# Recognition of a helical surface on chorismate mutase

The target, a chorismate mutase from Atopobiaceae, presents a helical surface on which aromatic and aliphatic side chains lie among charged ones. A binder must cover the nonpolar groups while leaving the neighboring carboxylates and amines with either partners or access to water. Here a 67-residue minibinder addresses that surface with two helices and their connecting loop.

Target sequence: MTNQLELLRQEIDSIDAQIFDLFEQRLTVAKQIGAYKKEHELSVLDSSRENHKRDQVKVSVSNELEPYALELLEVLMKAAKAVQETSDEL

Starting binder: PSSLDREAYKRGRREALAASLQSFTDRMADRMRRNGWSARATRLVKEELEAFAARQLEALDRRLAQG

A model of the two together, with the target as the first chain:
């Protein structure tokens, strides 16, 4: 017999699975971006794009959630930069 | 509540957060390995997630010290 708390935990687990999938999709795109930049000898102008991403957080979430969303964005961006450094690997 | 009860509460909060952050890091690294990411890419992402976890635990420690 399943209680209300267990049902909520199951919902969180389902959401977590989606977060892992999206995180990996984001890393896949980041690796492709790294390969593209290397192939085309593009300069890194990431600070402007990164500031735009931070601004998007401000307009996309409530003020209460903004600090948490910014911290999440920072780890996503750092992980993306890390895998861009592996663009010449499979 | 006694000072021992407060310390047990703080320890429990910290342990729960640490476990959650470690679980996320481990599950993401396992997913990357299963999906064919290089050992280097997996390690670099794991390091970023571990650094994030350390900052979150540090912030929690500061909040609990103020209370």
């Amino acid at each position: 017999m399943t209680n209300q708390l267990e049902l909520l935990r199951q919902e969180i687990d389902s959401i977590d699975a989606q977060i892992f999938d999206l995180f990996e999709q984001r890393l896949t795109v980041a690796k492709q971006i790294g390969a593209y930049k290397k192939e085309h000898e593009l300069s890194v102008l990431d600070s402007s794009r990164e500031n735009h991403k931070r601004d998007q957080v401000k307009v996309s979430v409530s003020n209460e959630l903004e600090p948490y969303a910014l911290e999440l964005l920072e780890v996503l961006m750092k992980a993306a930069k890390a895998v861009q450094e592996t663009s010449d690997e499979l | 509540p006694s000072s021992l009860d407060r310390e047990a509460y703080k320890r429990g909060r910290r342990e729960a957060l640490a476990a959650s952050l470690q679980s996320f890091t481990d599950r993401m690294a396992d997913r990357m390995r299963r999906n064919g990411w290089s050992a280097r890419a997996t390690r670099l992402v794991k390091e970023e997630l571990e650094a994030f976890a350390a900052r979150q635990l540090e912030a929690l420690d500061r909040r609990l010290a103020q209370g």

All structures and binding effects described here are model predictions, and experiments might show something different. Each variant is compared with the parent sequence, meaning the best design up to that point.

## A39P

A39P is predicted to leave the stability of the complex essentially unchanged. Neither alanine nor proline makes steady target contact from this position at the start of the binder's second helix, where proline is generally easy to accommodate. A salt bridge appears between binder Arg55 and target Glu71, without evident benefit. The parent sequence is retained.

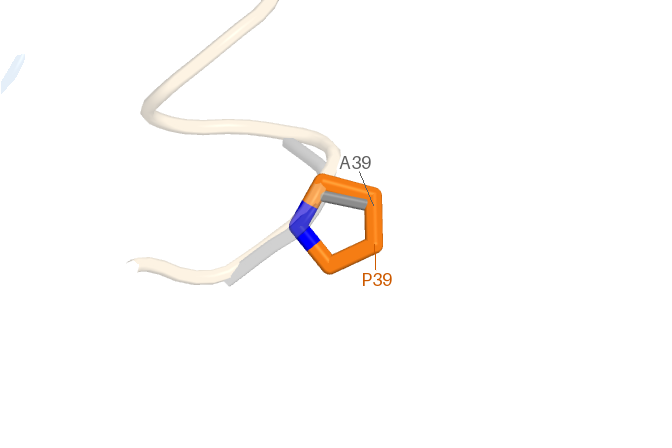
A39P, with no target residue near enough to draw; close-ups show the old side chain in gray, the new one in orange and target residues in blue. Only one of the repeated predictions is pictured each time, with dashes for its possible hydrogen bonds; only those that persist from model to model count as bonds in the text.

## R63A

Affinity is expected to stay about the same with R63A. Binder Arg63, near the end of the second helix, has no steady partner on the target at this stage, nor does alanine. The arginine stays.

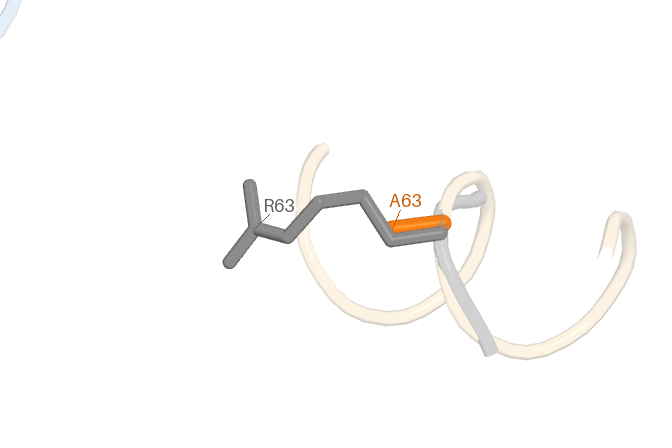
R63A, with no target residue within drawing range.

## Q56M

Q56M is expected neither to help nor to hurt. In the binder's second helix, Gln56 hydrogen-bonds to target Glu71, whereas methionine packs against that residue. Binder Arg55 also gains a salt bridge to Glu71, while binder Arg31 stops packing on target Asp21. These exchanges appear to balance, and the substitution is set aside.

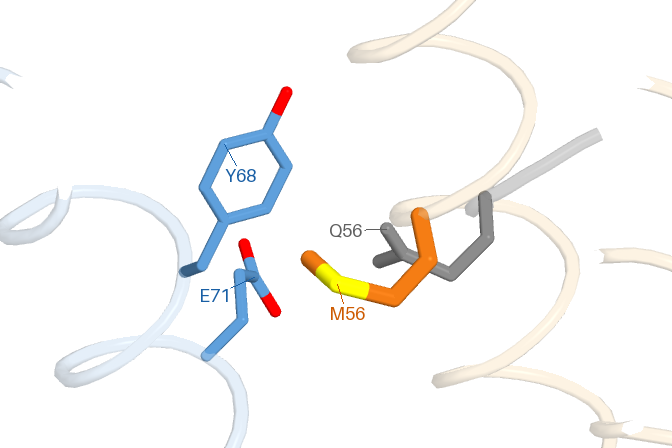
Q56M beside target Tyr68 and Glu71.

## W37F

W37F is predicted to destabilize the complex severely. From the binder's loop, Trp37 packs against target Glu24, Leu27, Thr28, Lys31 and Val83 and hydrogen-bonds to Glu24. With phenylalanine, no reliable binding arrangement emerges. The smaller ring has no hydrogen-bond donor, so lost surface and a lost polar link could both contribute. Tryptophan is kept.

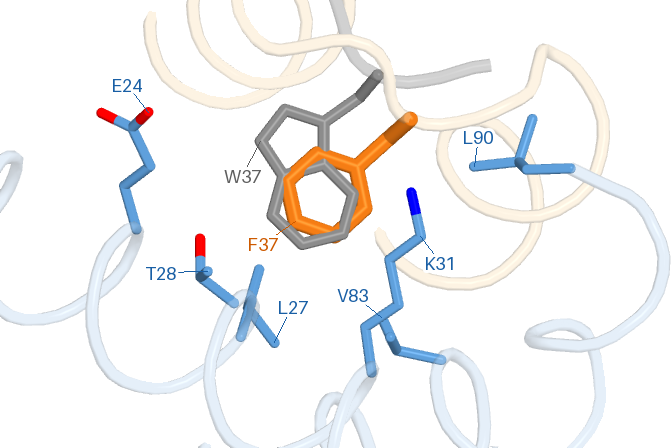
W37F among target Glu24, Leu27, Thr28, Lys31, Val83 and Leu90.

## L49F + R55Q

A large reduction in affinity is expected from L49F + R55Q, both in the binder's second helix. In the parent sequence, Leu49 rests on target Phe23, and Arg55 lies near the like charge of target Lys78. The variant cannot be placed on the target with confidence. Phenylalanine may crowd the space beside Phe23, but the two effects cannot be separated, and neither substitution is adopted.

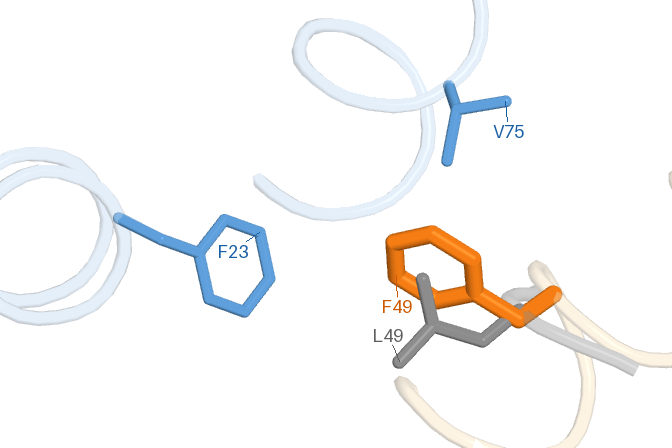
L49F with target Phe23 and Val75.

## R27T

R27T is predicted to stabilize the complex. Position 27, in the binder's first helix, packs on target Phe20 as either arginine or threonine, so the contacts alone do not explain the gain. Possibly a short side chain covers the ring without the cost of immobilizing a long, flexible one. This variant becomes the parent sequence.

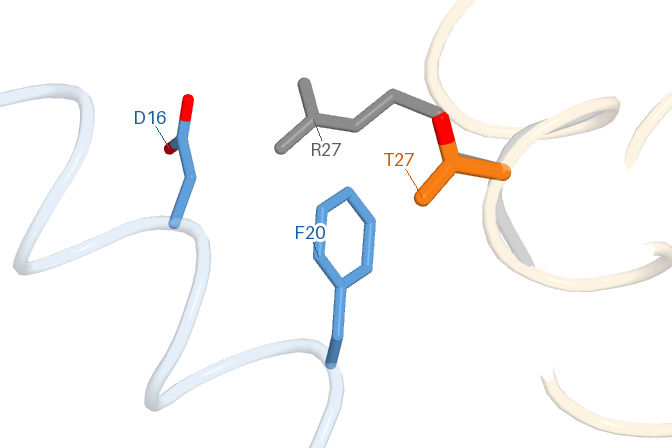
R27T near target Asp16 and Phe20.

## K46R

No appreciable change in affinity is expected for K46R. The substitution preserves a positive charge in the binder's second helix, and neither side chain engages the target steadily. Lys46 remains.

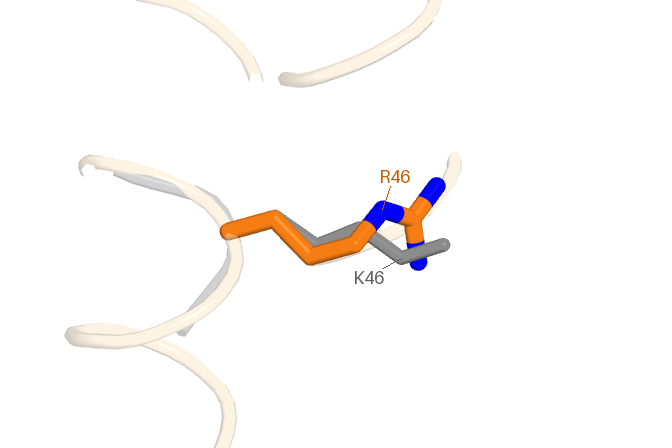
K46R, with no target residue close enough to appear.

## M28Y

M28Y is expected to hurt binding. Met28, in the binder's first helix, packs on target Phe20, Phe23 and Glu24. Tyrosine still touches both phenylalanines and forms hydrogen bonds with the Phe20 backbone and with Glu24. However, binder Thr27 loses contact with Phe20, and binder Val45 with Phe23. The rigid ring probably displaces neighbors that flexible methionine accommodates, at a cost the hydrogen bonds do not repay. Methionine is retained.

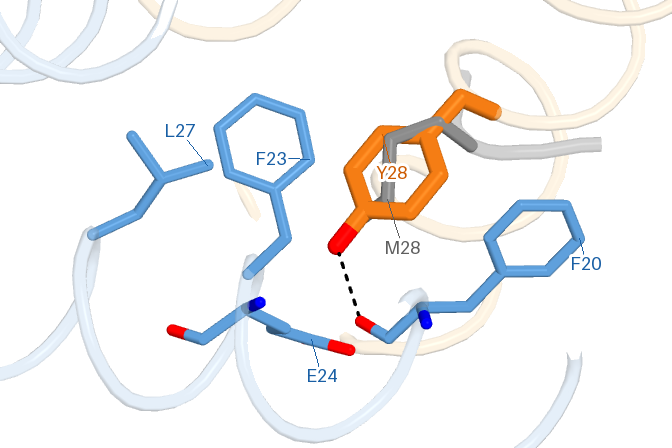
M28Y against target Phe20, Phe23, Glu24 and Leu27.

## V45G + R55Q

Together, V45G + R55Q are predicted to destabilize the complex greatly. Binder Val45 packs against target Phe23, Leu27 and Ala79, while binder Arg55 now pairs with target Glu71 and remains near Lys78. The variant has no dependable bound structure. Glycine would be likely to leave a cavity and loosen the second helix, and glutamine cannot form a salt bridge. Because R55Q also accompanied L49F, it could contribute to both predicted losses. The pair is discarded.

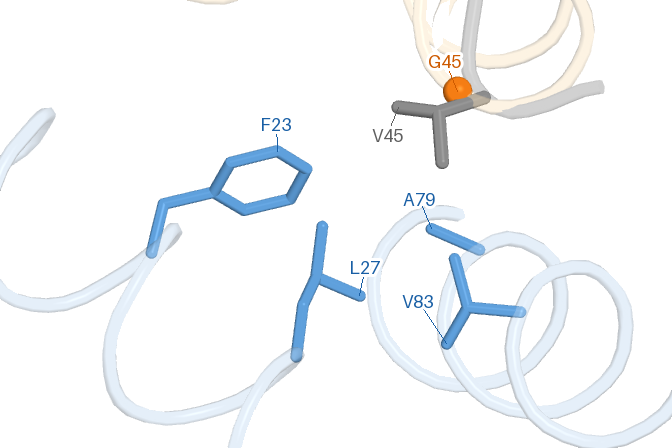
V45G facing target Phe23, Leu27, Ala79 and Val83.

## A59L

A59L is expected to enhance affinity. Ala59, late in the binder's second helix, makes no steady target contact, whereas leucine just grazes target Glu71. Binder Arg55 also begins to pack on Glu71 and is no longer close to target Lys78. With so little direct contact, the benefit may come partly from this improved setting for the arginine. Leu59 joins Thr27 in the parent sequence.

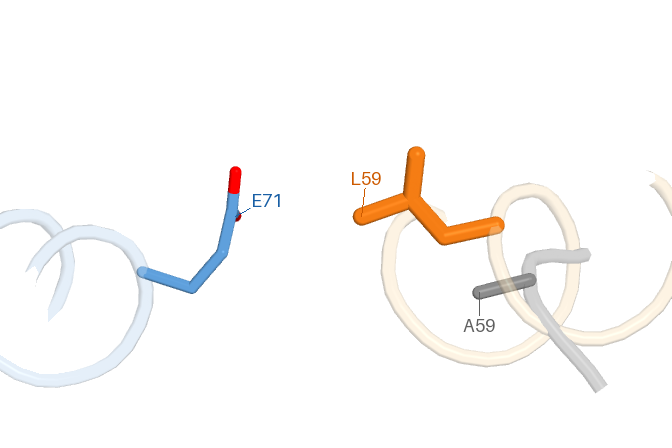
A59L beside target Glu71.

## A51D

The complex is predicted to be about as stable with A51D as without it. Neither residue at this position in the binder's second helix holds a target contact, and the added carboxylate presumably stays in water. The substitution is not carried forward.

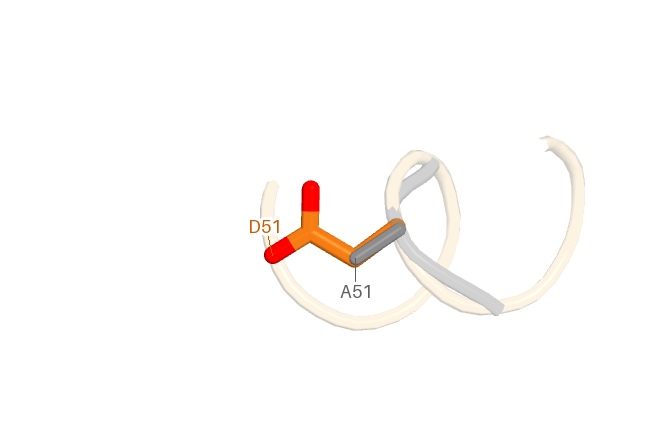
A51D, with no target residue near enough to show.

## R55F

Reduced affinity is expected with R55F. Binder Arg55 both packs on target Glu71 and forms a salt bridge with it, but phenylalanine makes only glancing contact. An aromatic ring seems a poorer neighbor for this glutamate than a flexible chain with a positive tip. Arginine is kept.

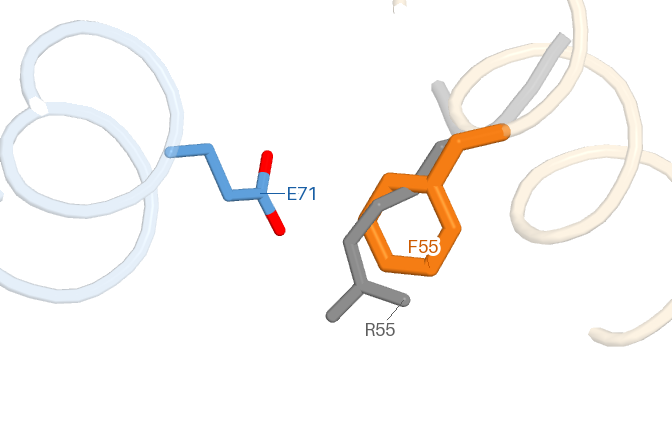
R55F next to target Glu71.

## A54V + Q56M

A54V + Q56M is predicted to stabilize the complex. Position 54, in the binder's second helix, has no steady target contact before or after. Met56 gives up the glutamine's hydrogen bond to target Glu71 and packs on both Glu71 and Tyr68. Along the same helix, binder Phe52 gains contact with target Leu72, while binder Leu44 and Leu49 recover their starting contacts with target Ala82 and Phe23.

The helix thus appears to seat more closely. Q56M alone was neutral in an earlier parent sequence, so the gain could reflect Val54, the intervening substitutions or a combination. Both substitutions are carried forward.

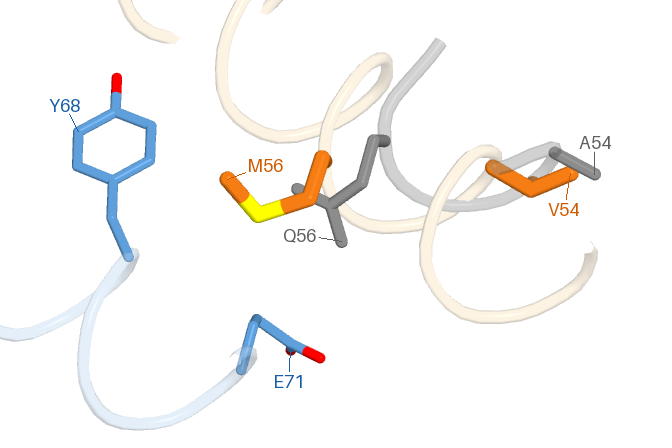
A54V + Q56M with target Tyr68 and Glu71.

## W37V

W37V is expected to hurt binding badly. Binder Trp37 hydrogen-bonds to target Glu24 and spans Leu27, Thr28, Lys31 and Val83, whereas the valine variant yields no trustworthy bound arrangement. Taken with W37F, this suggests that hydrophobicity alone is insufficient and that the site needs the indole's size, its donor group or both. Tryptophan stays.

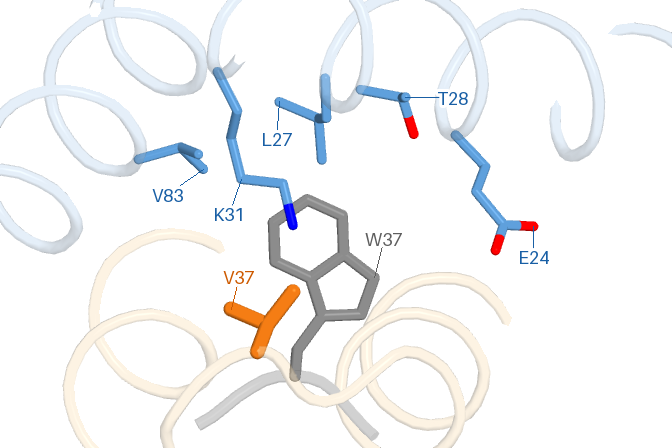
W37V among target Glu24, Leu27, Thr28, Lys31 and Val83.

## A51D in the current parent sequence

A51D is again expected to have little effect on affinity. Binder position 51 still lacks steady target contact with either side chain. The salt bridge between binder Arg55 and target Glu71 disappears without a clear penalty, suggesting that the cost of R55F involves packing and not just charge. Ala51 is retained.

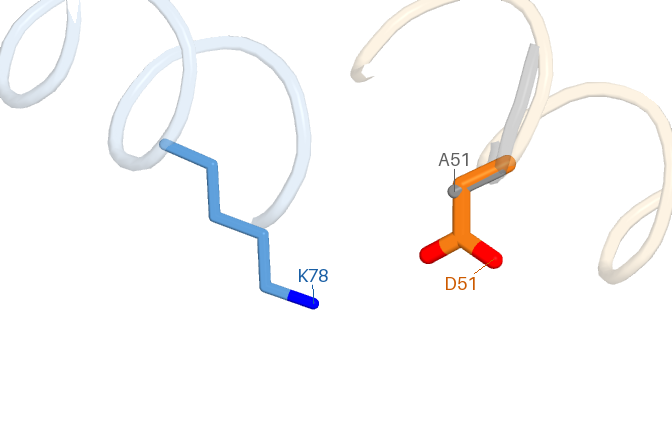
A51D near target Lys78.

## S23T + E58A

Predicted stability holds level with S23T + E58A. These positions lie in the binder's first and second helices, respectively, and neither engages the target steadily before or after substitution. The parent sequence stands.

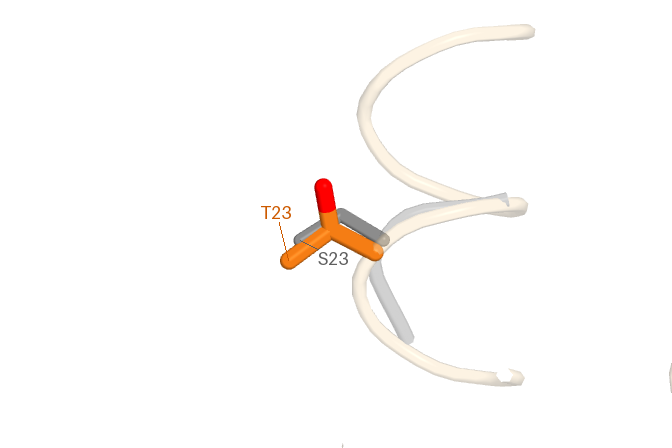
S23T, with no target residue in drawing range.

## R6P

R6P is expected to make no real difference to binding. Neither side chain holds a target contact from this position early in the binder's first helix, and any distortion from proline is probably too remote to matter. It is not adopted.

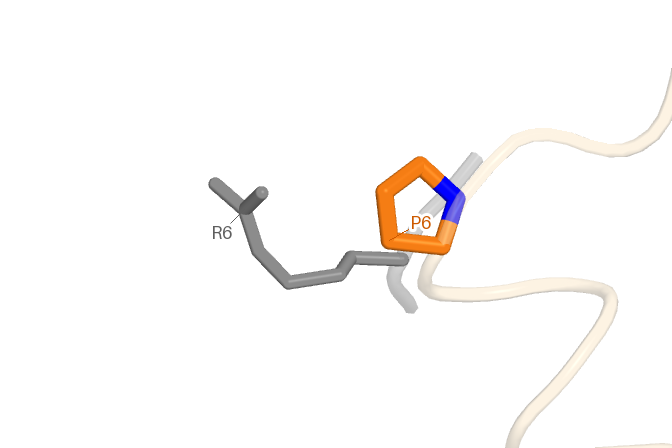
R6P, with no target residue close enough to draw.

## R13A

With R13A, expected affinity is largely unaltered. Arg13, in the binder's first helix, has no steady target partner, and alanine finds none either. The arginine is left in place.

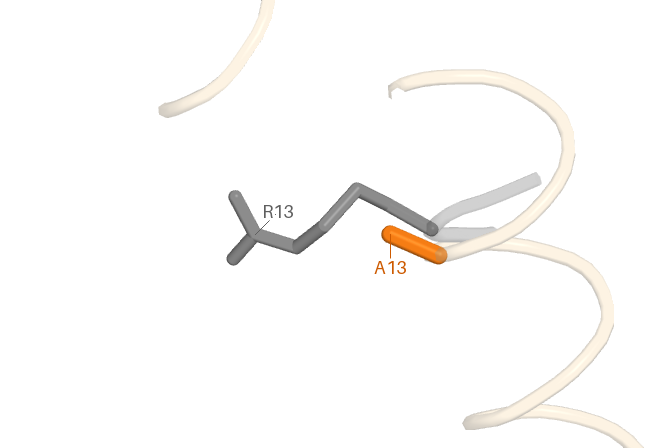
R13A, with no target residue near enough to include.

## The resulting design

The best design overall carries R27T + A54V + Q56M + A59L. It is predicted to form a far more stable complex than the starting binder, with a confidently modelled interface. In this structure, binder Leu59 packs on target Pro67, Tyr68 and Glu71, and binder Arg63, initially unpartnered, forms a salt bridge with target Glu64.

Final binder: PSSLDREAYKRGRREALAASLQSFTDTMADRMRRNGWSARATRLVKEELEAFAVRMLELLDRRLAQG

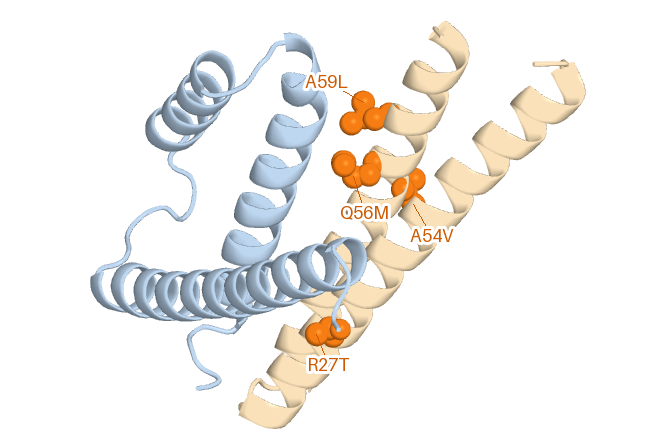
The final complex, with the target in pale blue, the binder in pale orange and side chains that differ from the start as orange spheres.

## What this surface asks of a binder

The predictions favor tryptophan at binder position 37, where it combines broad packing with a hydrogen bond to target Glu24. They also favor close nonpolar coverage of target Phe20, Phe23 and Leu27. Compact threonine at binder position 27 and flexible methionine at 28 suit this patch, which binder Phe24, Met32, Val45 and Leu49 also cover. Farther along, binder Phe52, Met56 and Leu59 extend the packing over the target's Pro67 to Val75 stretch, with arginine preferred to phenylalanine at binder position 55.

Polar partners border this core, though they were not varied: binder Arg31 pairs with target Asp21 and Glu24, binder Asn35 with Glu24, and binder Ser38 and Arg40 with Glu89.

The predictions argue against smaller hydrophobic residues at binder position 37 and against aromatic replacements at 28 or 55. Glycine at 45 and phenylalanine at 49 are suspect, although each was examined only alongside R55Q. Substitutions confined to positions away from the target offer little, and an added hydrogen bond is not favored when it comes at the expense of neighboring packing.